Student: The target is a bacterial OsmC family peroxiredoxin: MGKESVSTEWKGEMKFEAEVTGHKVTMDSTPEFGGHDEGPRPKPLVLASLAGCTGMDVVSILKKMKVNLDGFKLTCEADVADEHPKIYTNIKLIYEFRGKGLDRSKLEKAVSLSQERYCGVSAMLRKNCPINYEIRILEE

The starting design is a 78-residue minibinder: NDRRLDRALDAIDRVRQARQRAYDRLAYEVREEGLSKREGRRKYRRLKRKYRKKINKAIDRWERVAREDDPFRVGEHQ

Backbone model:
């Protein structure tokens, strides 16, 4: 059983700097809310983390299936609650694959494996709200 | 090897489809056949546990086949 740790330090006003796996991530607010927009708002980083986690799963699974991509983009959309705490209440992942002769069935299977077994961020967030997804193929 | 990988993937899909049919049947029972919401929630939890086991077993089989072809382990990238 492992542990992971992230330390986050206040840098003044609304700015926070986290050390994450040896890399710095700066978070800030917009001027309207007391910040200087010197980094992203914290909550959308949850969506970026979701996309990155499942994205890495999918890339590694497609490699085992011997599927070659020319491009791959994930977009994460979420509904936000009206009242505090303003949690995400519904999440949609959009997987966009680009390549020649891509087999939709294999892409769907790779995504389903990530969502069923491998994506820890998906598993954690599903305790909070539904996560649905859509697969798009962009042929050249 | 590619056919073994494809068959293992198809087996996962068949379990996912069976799970969905079971969920659809339960929804119908609550909506149309008078199963109470309390009984529906109990049955849903039981189905969820049942199919979690079945899906995990099918994925385990796929992982074994996938590792025989390429020893790289999915999910260890974090």
């Amino acid at each position: 059983m492992g542990k992971e740790s992230v330390s986050t330090e206040w840098k003044g006003e609304m700015k926070f700097e986290a050390e994450v796996t040896g890399h710095k991530v700066t978070m800030d607010s917009t001027p309207e809310f007391g910040g200087h927009d010197e980094g992203p708002r914290p909550k959308p980083l949850v969506l970026a983390s979701l996309a990155g986690c499942t994205g890495m799963d999918v890339v590694s699974i497609l490699k085992k299936m011997k599927v070659n991509l020319d491009g791959f983009k994930l977009t994460c959309e979420a509904d936000v609650a009206d009242e505090h705490p303003k949690i995400y209440t519904n999440i949609k992942l959009i997987y966009e694959f680009r390549g020649k002769g891509l087999d939709r069935s294999k892409l769907e299977k790779a995504v389903s494996l990530s969502q069923e077994r491998y994506c820890g961020v998906s598993a954690m967030l599903r305790k909070n709200c539904p996560i649905n997804y859509e697969i798009r193929i962009l042929e050249e | 090897n590619d056919r073994r990988l494809d068959r293992a993937l198809d087996a996962i899909d068949r379990v996912r489809q069976a799970r969905q049919r079971a969920y659809d049947r339960l929804a119908y029972e609550v909506r149309e056949e008078g199963l109470s919401k309390r009984e529906g929630r109990r049955k849903y939890r039981r189905l969820k546990r049942k199919y979690r086991k079945k899906i995990n077993k099918a994925i385990d089989r796929w992982e074994r086949v996938a590792r025989e072809d390429d020893p790289f382990r999915v999910g260890e990238h974090q």

How does it sit?

Tutor: Every structure and outcome here is predicted, not measured. The binder's first helix runs along target K109, S112 and E116. Its second meets target L113, R117 and Y118, and sets binder W62 against I61 and K64 of the target. A trailing loop reaches target M56, D57 and S60.

Student: Take R19Y+N56F+W62Y+G75R. Binder R19 pairs with target E116, N56 makes a backbone hydrogen bond with target R117, W62 nestles among target I61, K64, L113 and Y118, and G75 skims the surface. Does the modelled complex tighten or loosen?

Tutor: It loosens greatly, leaving no reliable pose. Losing a salt bridge and shrinking a central aromatic could both matter, but the substitutions can't be separated.

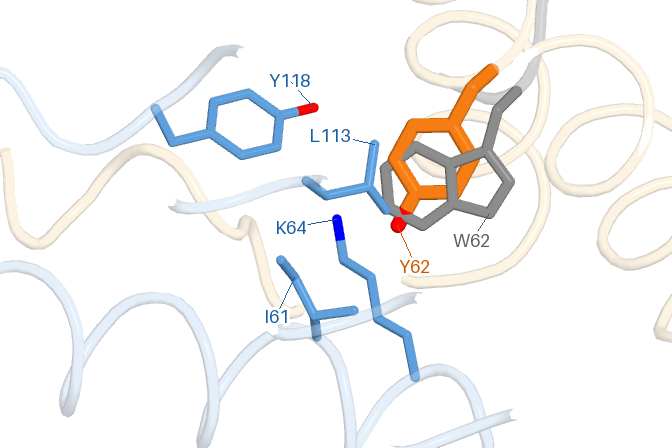
W62Y beside target I61, K64, L113 and Y118, with the old side chain gray, the new one orange and target residues blue. Only one of the repeated predictions is pictured each time, with dashes for its possible hydrogen bonds; the description keeps to bonds found in a majority of the models.

Student: In D6N+E63Q+V74F, binder D6 grazes target K106, E63 bonds to target R117 and Y118, and V74 rests on target I61, K64 and Y118. Would you expect destabilisation?

Tutor: Yes, the complex is likely destabilised, and its pose is uncertain. Glutamine lacks the charge for a salt bridge, and phenylalanine may crowd valine's place.

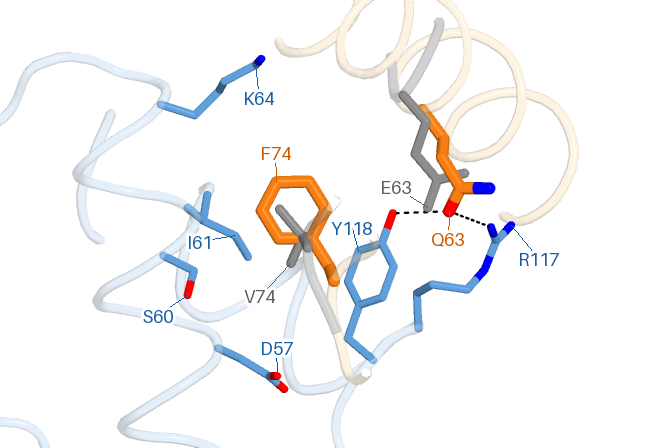
V74F and E63Q near target I61, K64, R117 and Y118.

Student: D6S+W62L+D70E changes D6 and W62 again, plus binder D70, which has a backbone hydrogen bond with target K64. Is predicted affinity better?

Tutor: No, far poorer, with no dependable placement. Leucine may be too small to cover the greasy patch under the tryptophan.

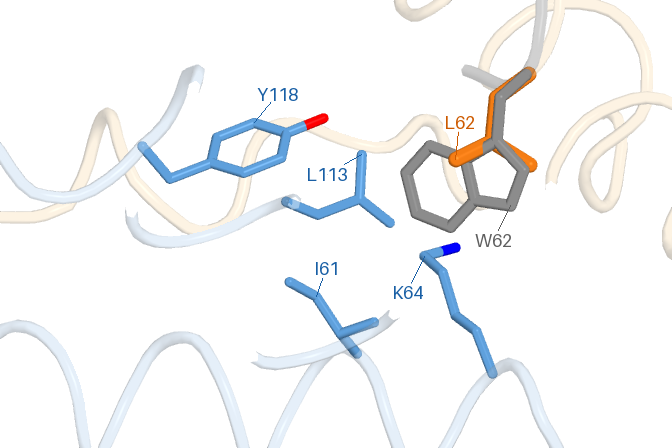
W62L laid onto the earlier design's pose, with target I61, K64, L113 and Y118.

Student: In R4K+N56D, binder R4 has no lasting contact, and N56 has that hydrogen bond with target R117. Is it predicted to harm or help?

Tutor: It helps, apparently, and becomes the working design. D56 keeps the hydrogen bond and adds a salt bridge to R117, while binder R52 now engages target E116. K4 still makes no steady contact, so the new acid beside an arginine is the likelier cause.

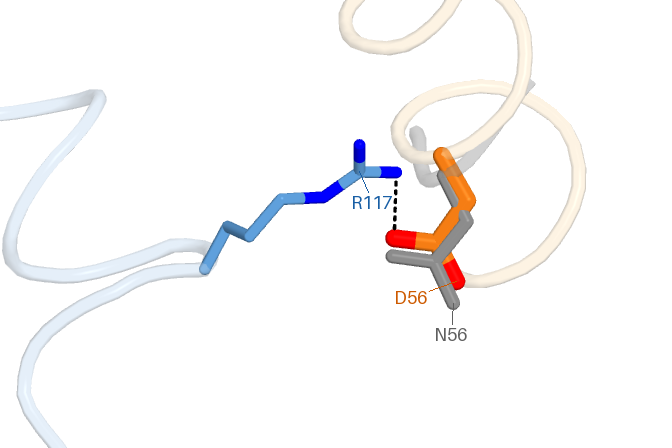
N56D beside target R117.

Student: Consider D13S+D60E+Q78M. Binder D13 pairs with target K109, D60 with target R117, and Q78 touches target C53 and hydrogen-bonds to target D57 and Y118. Is complex formation favoured in the model?

Tutor: Disfavoured. E60 keeps its bridge, but S13 hardly reaches K109, M78 retains only the C53 contact, and binder D56 loses its hydrogen bond. Those polar losses may add up.

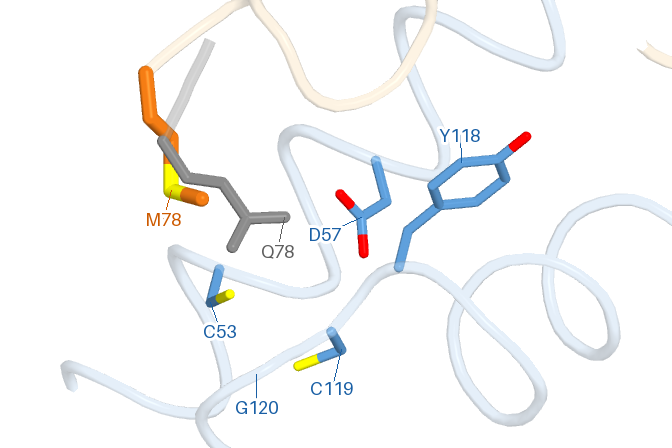
Q78M with target C53, D57 and Y118.

Student: With R52S+E63L+F72M, binder R52 starts out bonded to target E116, E63 to target R117 and Y118, and F72 against target S60 and K64. Is that likely to harm binding?

Tutor: Yes, likely very harmful, and no trustworthy pose emerges. Neither serine nor leucine can form a salt bridge, which may cost the second helix its hold on the target's E116 and R117.

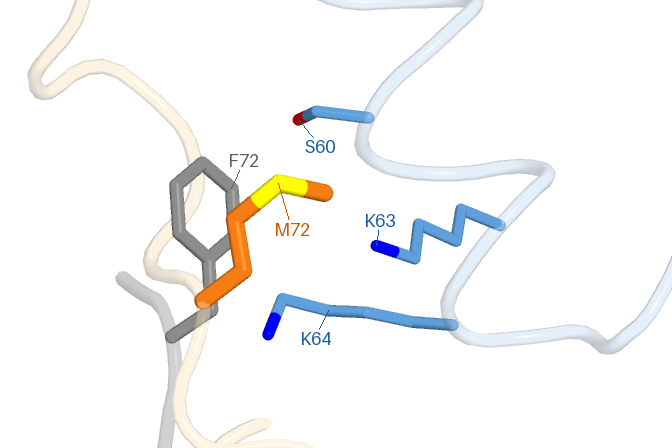
F72M near target S60, K63 and K64.

Student: What about D13Q+R16A+H77E? Binder D13 pairs with target K109, R16 engages target S112, E116 and Y133, and H77 meets target M56 and D57. Is the modelled complex tighter or looser?

Tutor: Looser. Q13 only brushes the target, A16 loses contact, and E77 hydrogen-bonds to target S60 instead. Removing so well connected an arginine is a plausible cost.

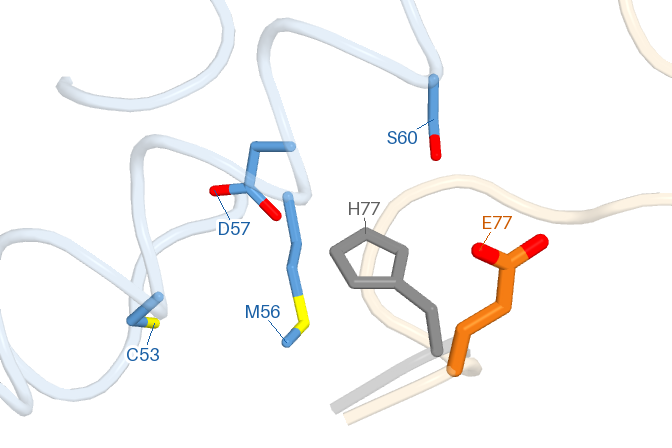
H77E with target M56, D57 and S60.

Student: In L9E+R52K+D69N+Q78E, binder L9 lies on target M65 and K109, R52 holds target E116, D69 pairs with target K66, and Q78 bonds to target D57 and Y118. Would you expect a less stable complex?

Tutor: Yes, likely less stable. E9 gains bridges to target K106 and K109, but K52 and N69 lose their partners, and E78 puts negative charge near target D57. The losses and repulsion seem to outweigh the gains.

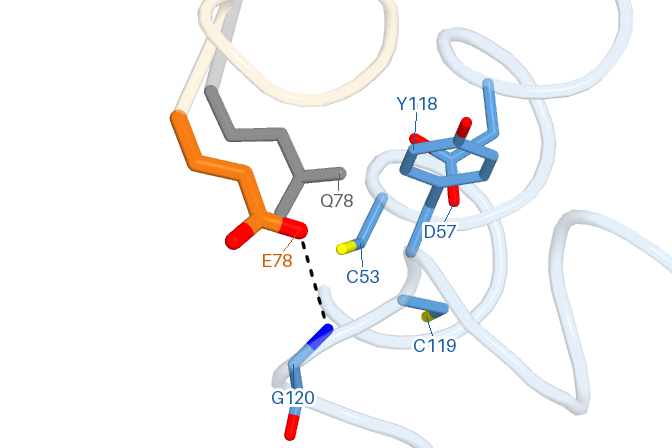
Q78E with target C53, D57 and G120.

Student: D13E+V74M lengthens binder D13, at target K109, and V74, at target I61, K64 and Y118. Does computed affinity improve?

Tutor: No, it is about equal, so the working design stays. E13 gives up the K109 bridge, while M74 keeps valine's contacts and adds target S60. Either the effects cancel or that bridge is worth little.

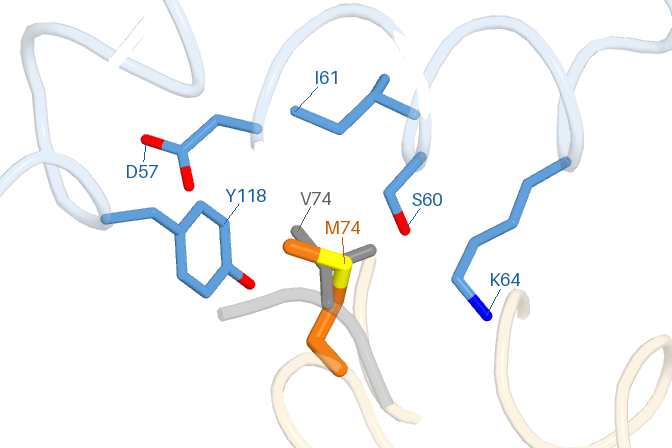
V74M with target S60, I61, K64 and Y118.

Student: R52K+E63V+R67Y replaces binder R52 and E63, partners of target E116 and R117 respectively, and R67, which just reaches target K64. Harmful or helpful in the prediction?

Tutor: Very harmful, apparently, with no credible pose. Valine can neither pair with R117 nor hydrogen-bond to target Y118, and lysine at 52 failed to hold E116 earlier.

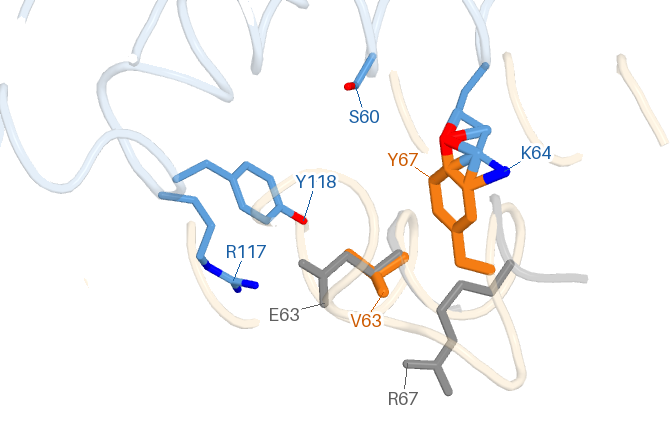
E63V and R67Y near target K64, R117 and Y118.

Student: Next is L9G+D13M+E29Q. Binder L9 contacts target M65 and K109, D13 pairs with K109, and E29 has no steady partner. Does the model favour complex formation?

Tutor: Strongly, and this becomes the working design. M13 spreads across target E108, K109 and S112, while G9 scarcely touches. Binder L5 now reaches target M65, and I12 target L113. Methionine may suit the hydrocarbon stems of those charged side chains, and glycine may let the helix settle closer, though neither is tested alone.

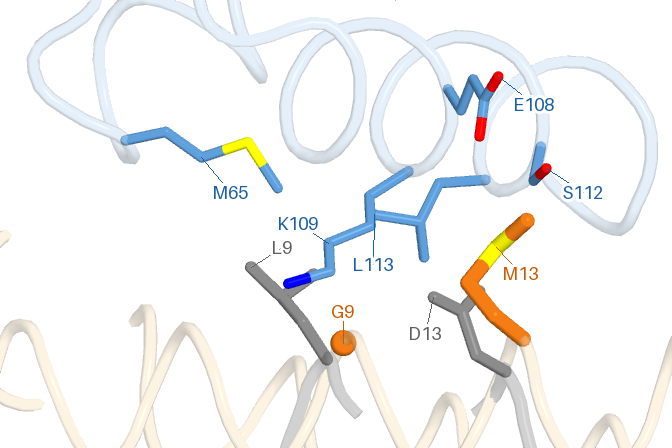
D13M and L9G with target M65, E108, K109, S112 and L113.

Student: In D6Q+D60A+Q78D, binder D6 has a backbone hydrogen bond with target K109, D60 pairs with target R117, and Q78 meets target C53, D57 and Y118. Is binding likely to suffer?

Tutor: Yes, that is the prediction. Q6 keeps its bond, but A60 and D78 lose their former contacts, and binder D56 also lets go of R117. The acids around that arginine may work as a group.

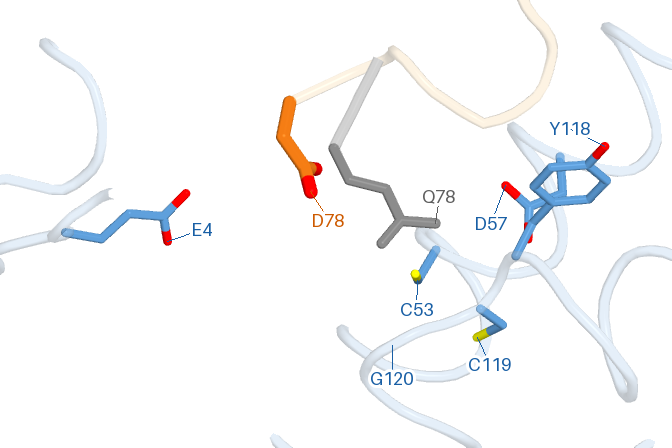
Q78D with target E4, C53, D57 and Y118.

Student: Take I59E+D60Y+F72V+V74M. Binder I59 rests on target L113 and R117, D60 pairs with R117, F72 has a backbone bond with target K64, and V74 lies by target I61. Does the modelled complex tighten or loosen?

Tutor: It loosens sharply, and the placement is unreliable. V74M appeared in a neutral mutant, so suspicion falls on the others, especially a charge against L113 and the loss of an acid at R117.

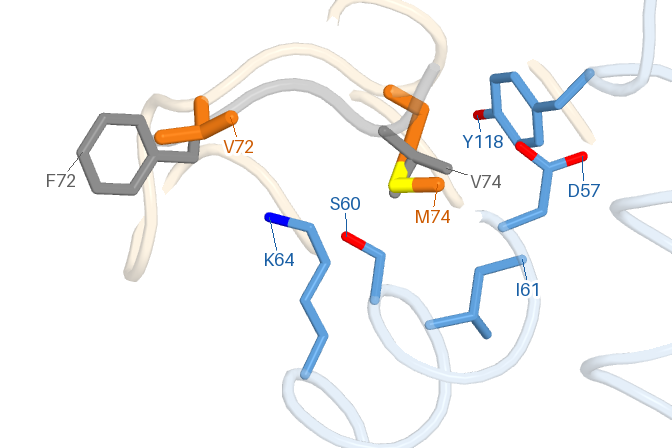
V74M and F72V near target S60, I61, K64 and Y118.

Student: In G9Q+R19K+E63Y+V74N, binder G9 skims target K109, R19 pairs with target E116, E63 with target R117, and V74 covers target I61 and Y118. Would you expect destabilisation?

Tutor: Yes, likely severe, with no convincing pose. Every mutant replacing E63 has lost a reliable pose, which suggests its charge matters, although other substitutions always came with it.

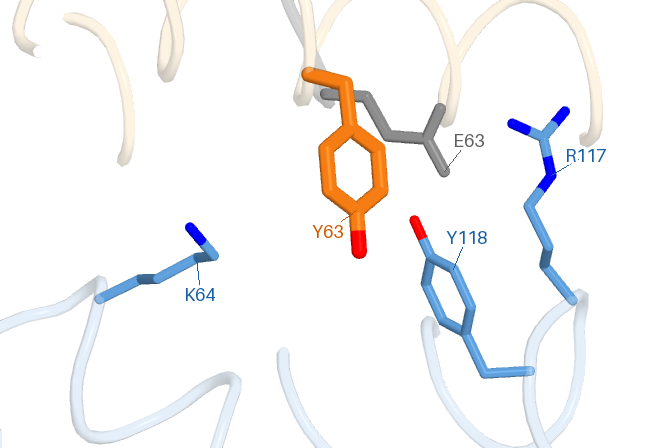
E63Y laid onto the earlier design's pose, with target K64, R117 and Y118.

Student: For I12V+V15A+P71D+E76P, binder I12 touches target L113, and the other positions have no steady contact. Is predicted affinity higher?

Tutor: Yes, and this is the new working design. V12 eases off L113, while P76 settles on target M56 as binder H77 leaves it. Binder F72 gains target I61, and W62 regains target Y118. Proline may steady the loop in a better fit, but the credit can't be assigned.

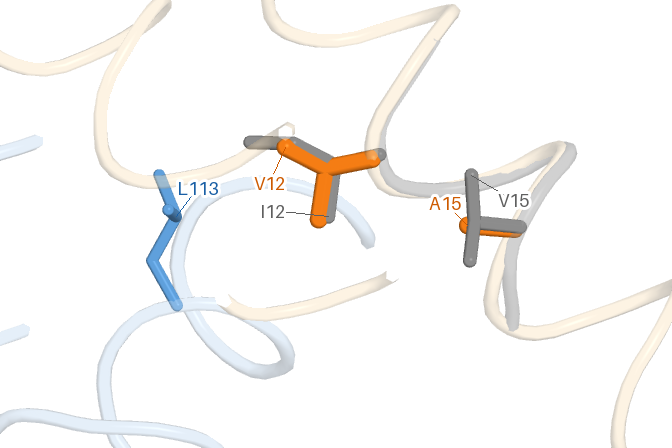
I12V and V15A with target L113.

Student: Now G9L+M13D+D56N+P76E. Binder G9 and M13 face target K109, D56 bonds to target R117, and P76 touches target M56. Is it predicted to harm or help?

Tutor: It does great harm, apparently. These all restore starting residues. L9 gains contacts, but D13 touches only K109, N56 loses the salt bridge, and E76 leaves M56. Binder L5 also loses target K64 and M65, perhaps because leucine at 9 props the helix away.

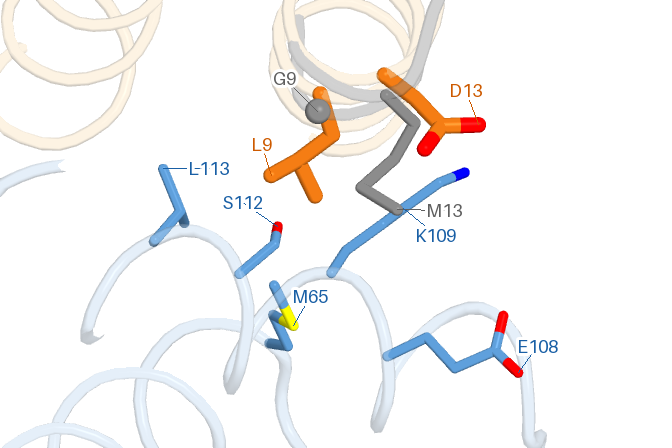
M13D and G9L with target M65, E108, K109, S112 and L113.

Student: D56N+A66M+P76D changes binder D56 at target R117, A66 against target K64, and P76 on target M56. Is formation favoured in the model?

Tutor: Strongly disfavoured. M66 still touches K64, but N56 has no salt bridge, D76 loses M56, and binder D2 releases target K66. That fits a preference for aspartate at 56 and proline at 76, without separating them.

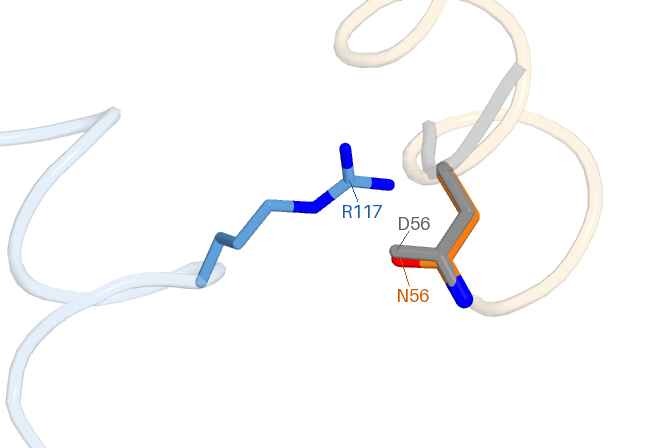
D56N beside target R117.

Student: In L5I+G9A+M13R, binder L5 lies on target K64 and M65, G9 grazes target K109, and M13 spans target E108, K109 and S112. Is that likely to harm binding?

Tutor: Yes, likely by a lot. I5 loses M65, and A9 presses on K109. R13 pairs with E108 but brings positive charge close to K109, so this mixed-charge patch may prefer a neutral partner.

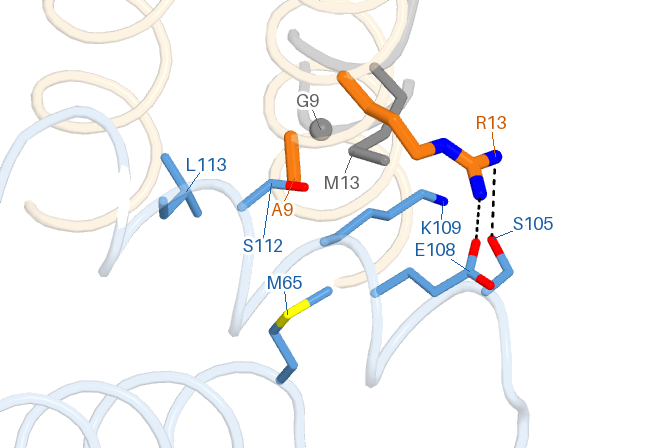
M13R and G9A with target E108, K109 and S112.

Student: G9L+M13E+R52Q changes binder G9 and M13 by target K109, and R52, which holds target E116. Does the modelled complex tighten or loosen?

Tutor: It loosens. L9 reaches target M65, but E13 touches only K109, without a salt bridge, and Q52 hardly meets E116. Narrower coverage at 13 and the lost charge pair could explain it.

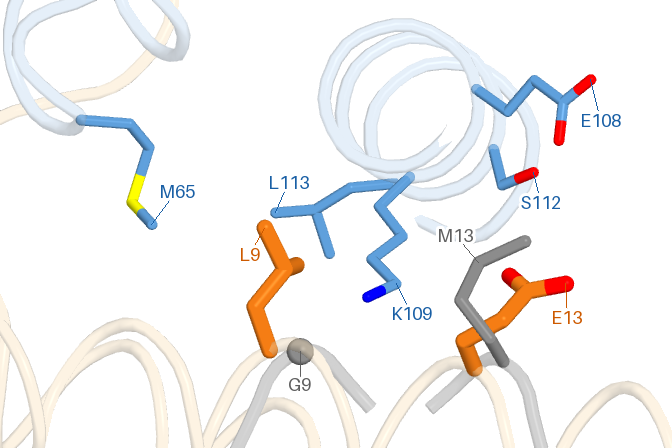
M13E and G9L with target M65, E108, K109 and S112.

Student: Which design is best overall?

Tutor: The one carrying R4K+N56D, L9G+D13M+E29Q and I12V+V15A+P71D+E76P. It is predicted to bind far better than the start, with a confidently modelled interface: NDRKLDRAGDAVMRARQARQRAYDRLAYQVREEGLSKREGRRKYRRLKRKYRKKIDKAIDRWERVAREDDDFRVGPHQ

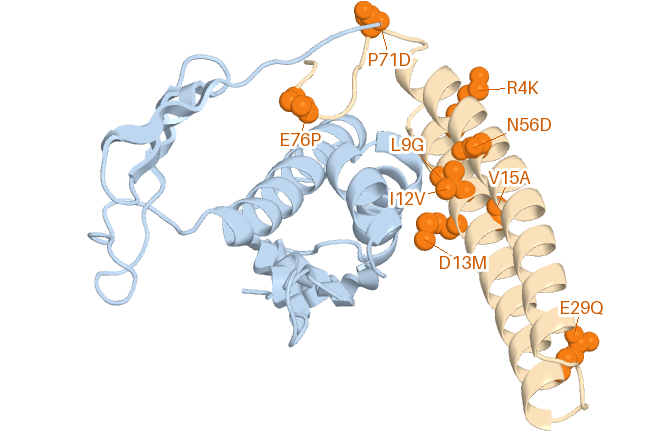
The whole final complex, with the target pale blue, the binder pale orange and side chains that differ from the start as orange spheres.

Student: So what does this target want?

Tutor: The predictions favour acids at binder 56, 60 and 63 around target R117, and arginines at binder 16, 19 and 52 around target E116. They favour hydrophobic cover for target I61, L113 and Y118, shared among binder I59, W62, F72 and V74, with proline at 76 against target M56. On the first helix, they favour leucine at 5, glycine at 9 and a long, neutral methionine at 13.

They disfavour shrinking W62, removing charge from either cluster, and placing like charges beside target K109 or D57. Because substitutions always came in groups, each of these preferences is an inference.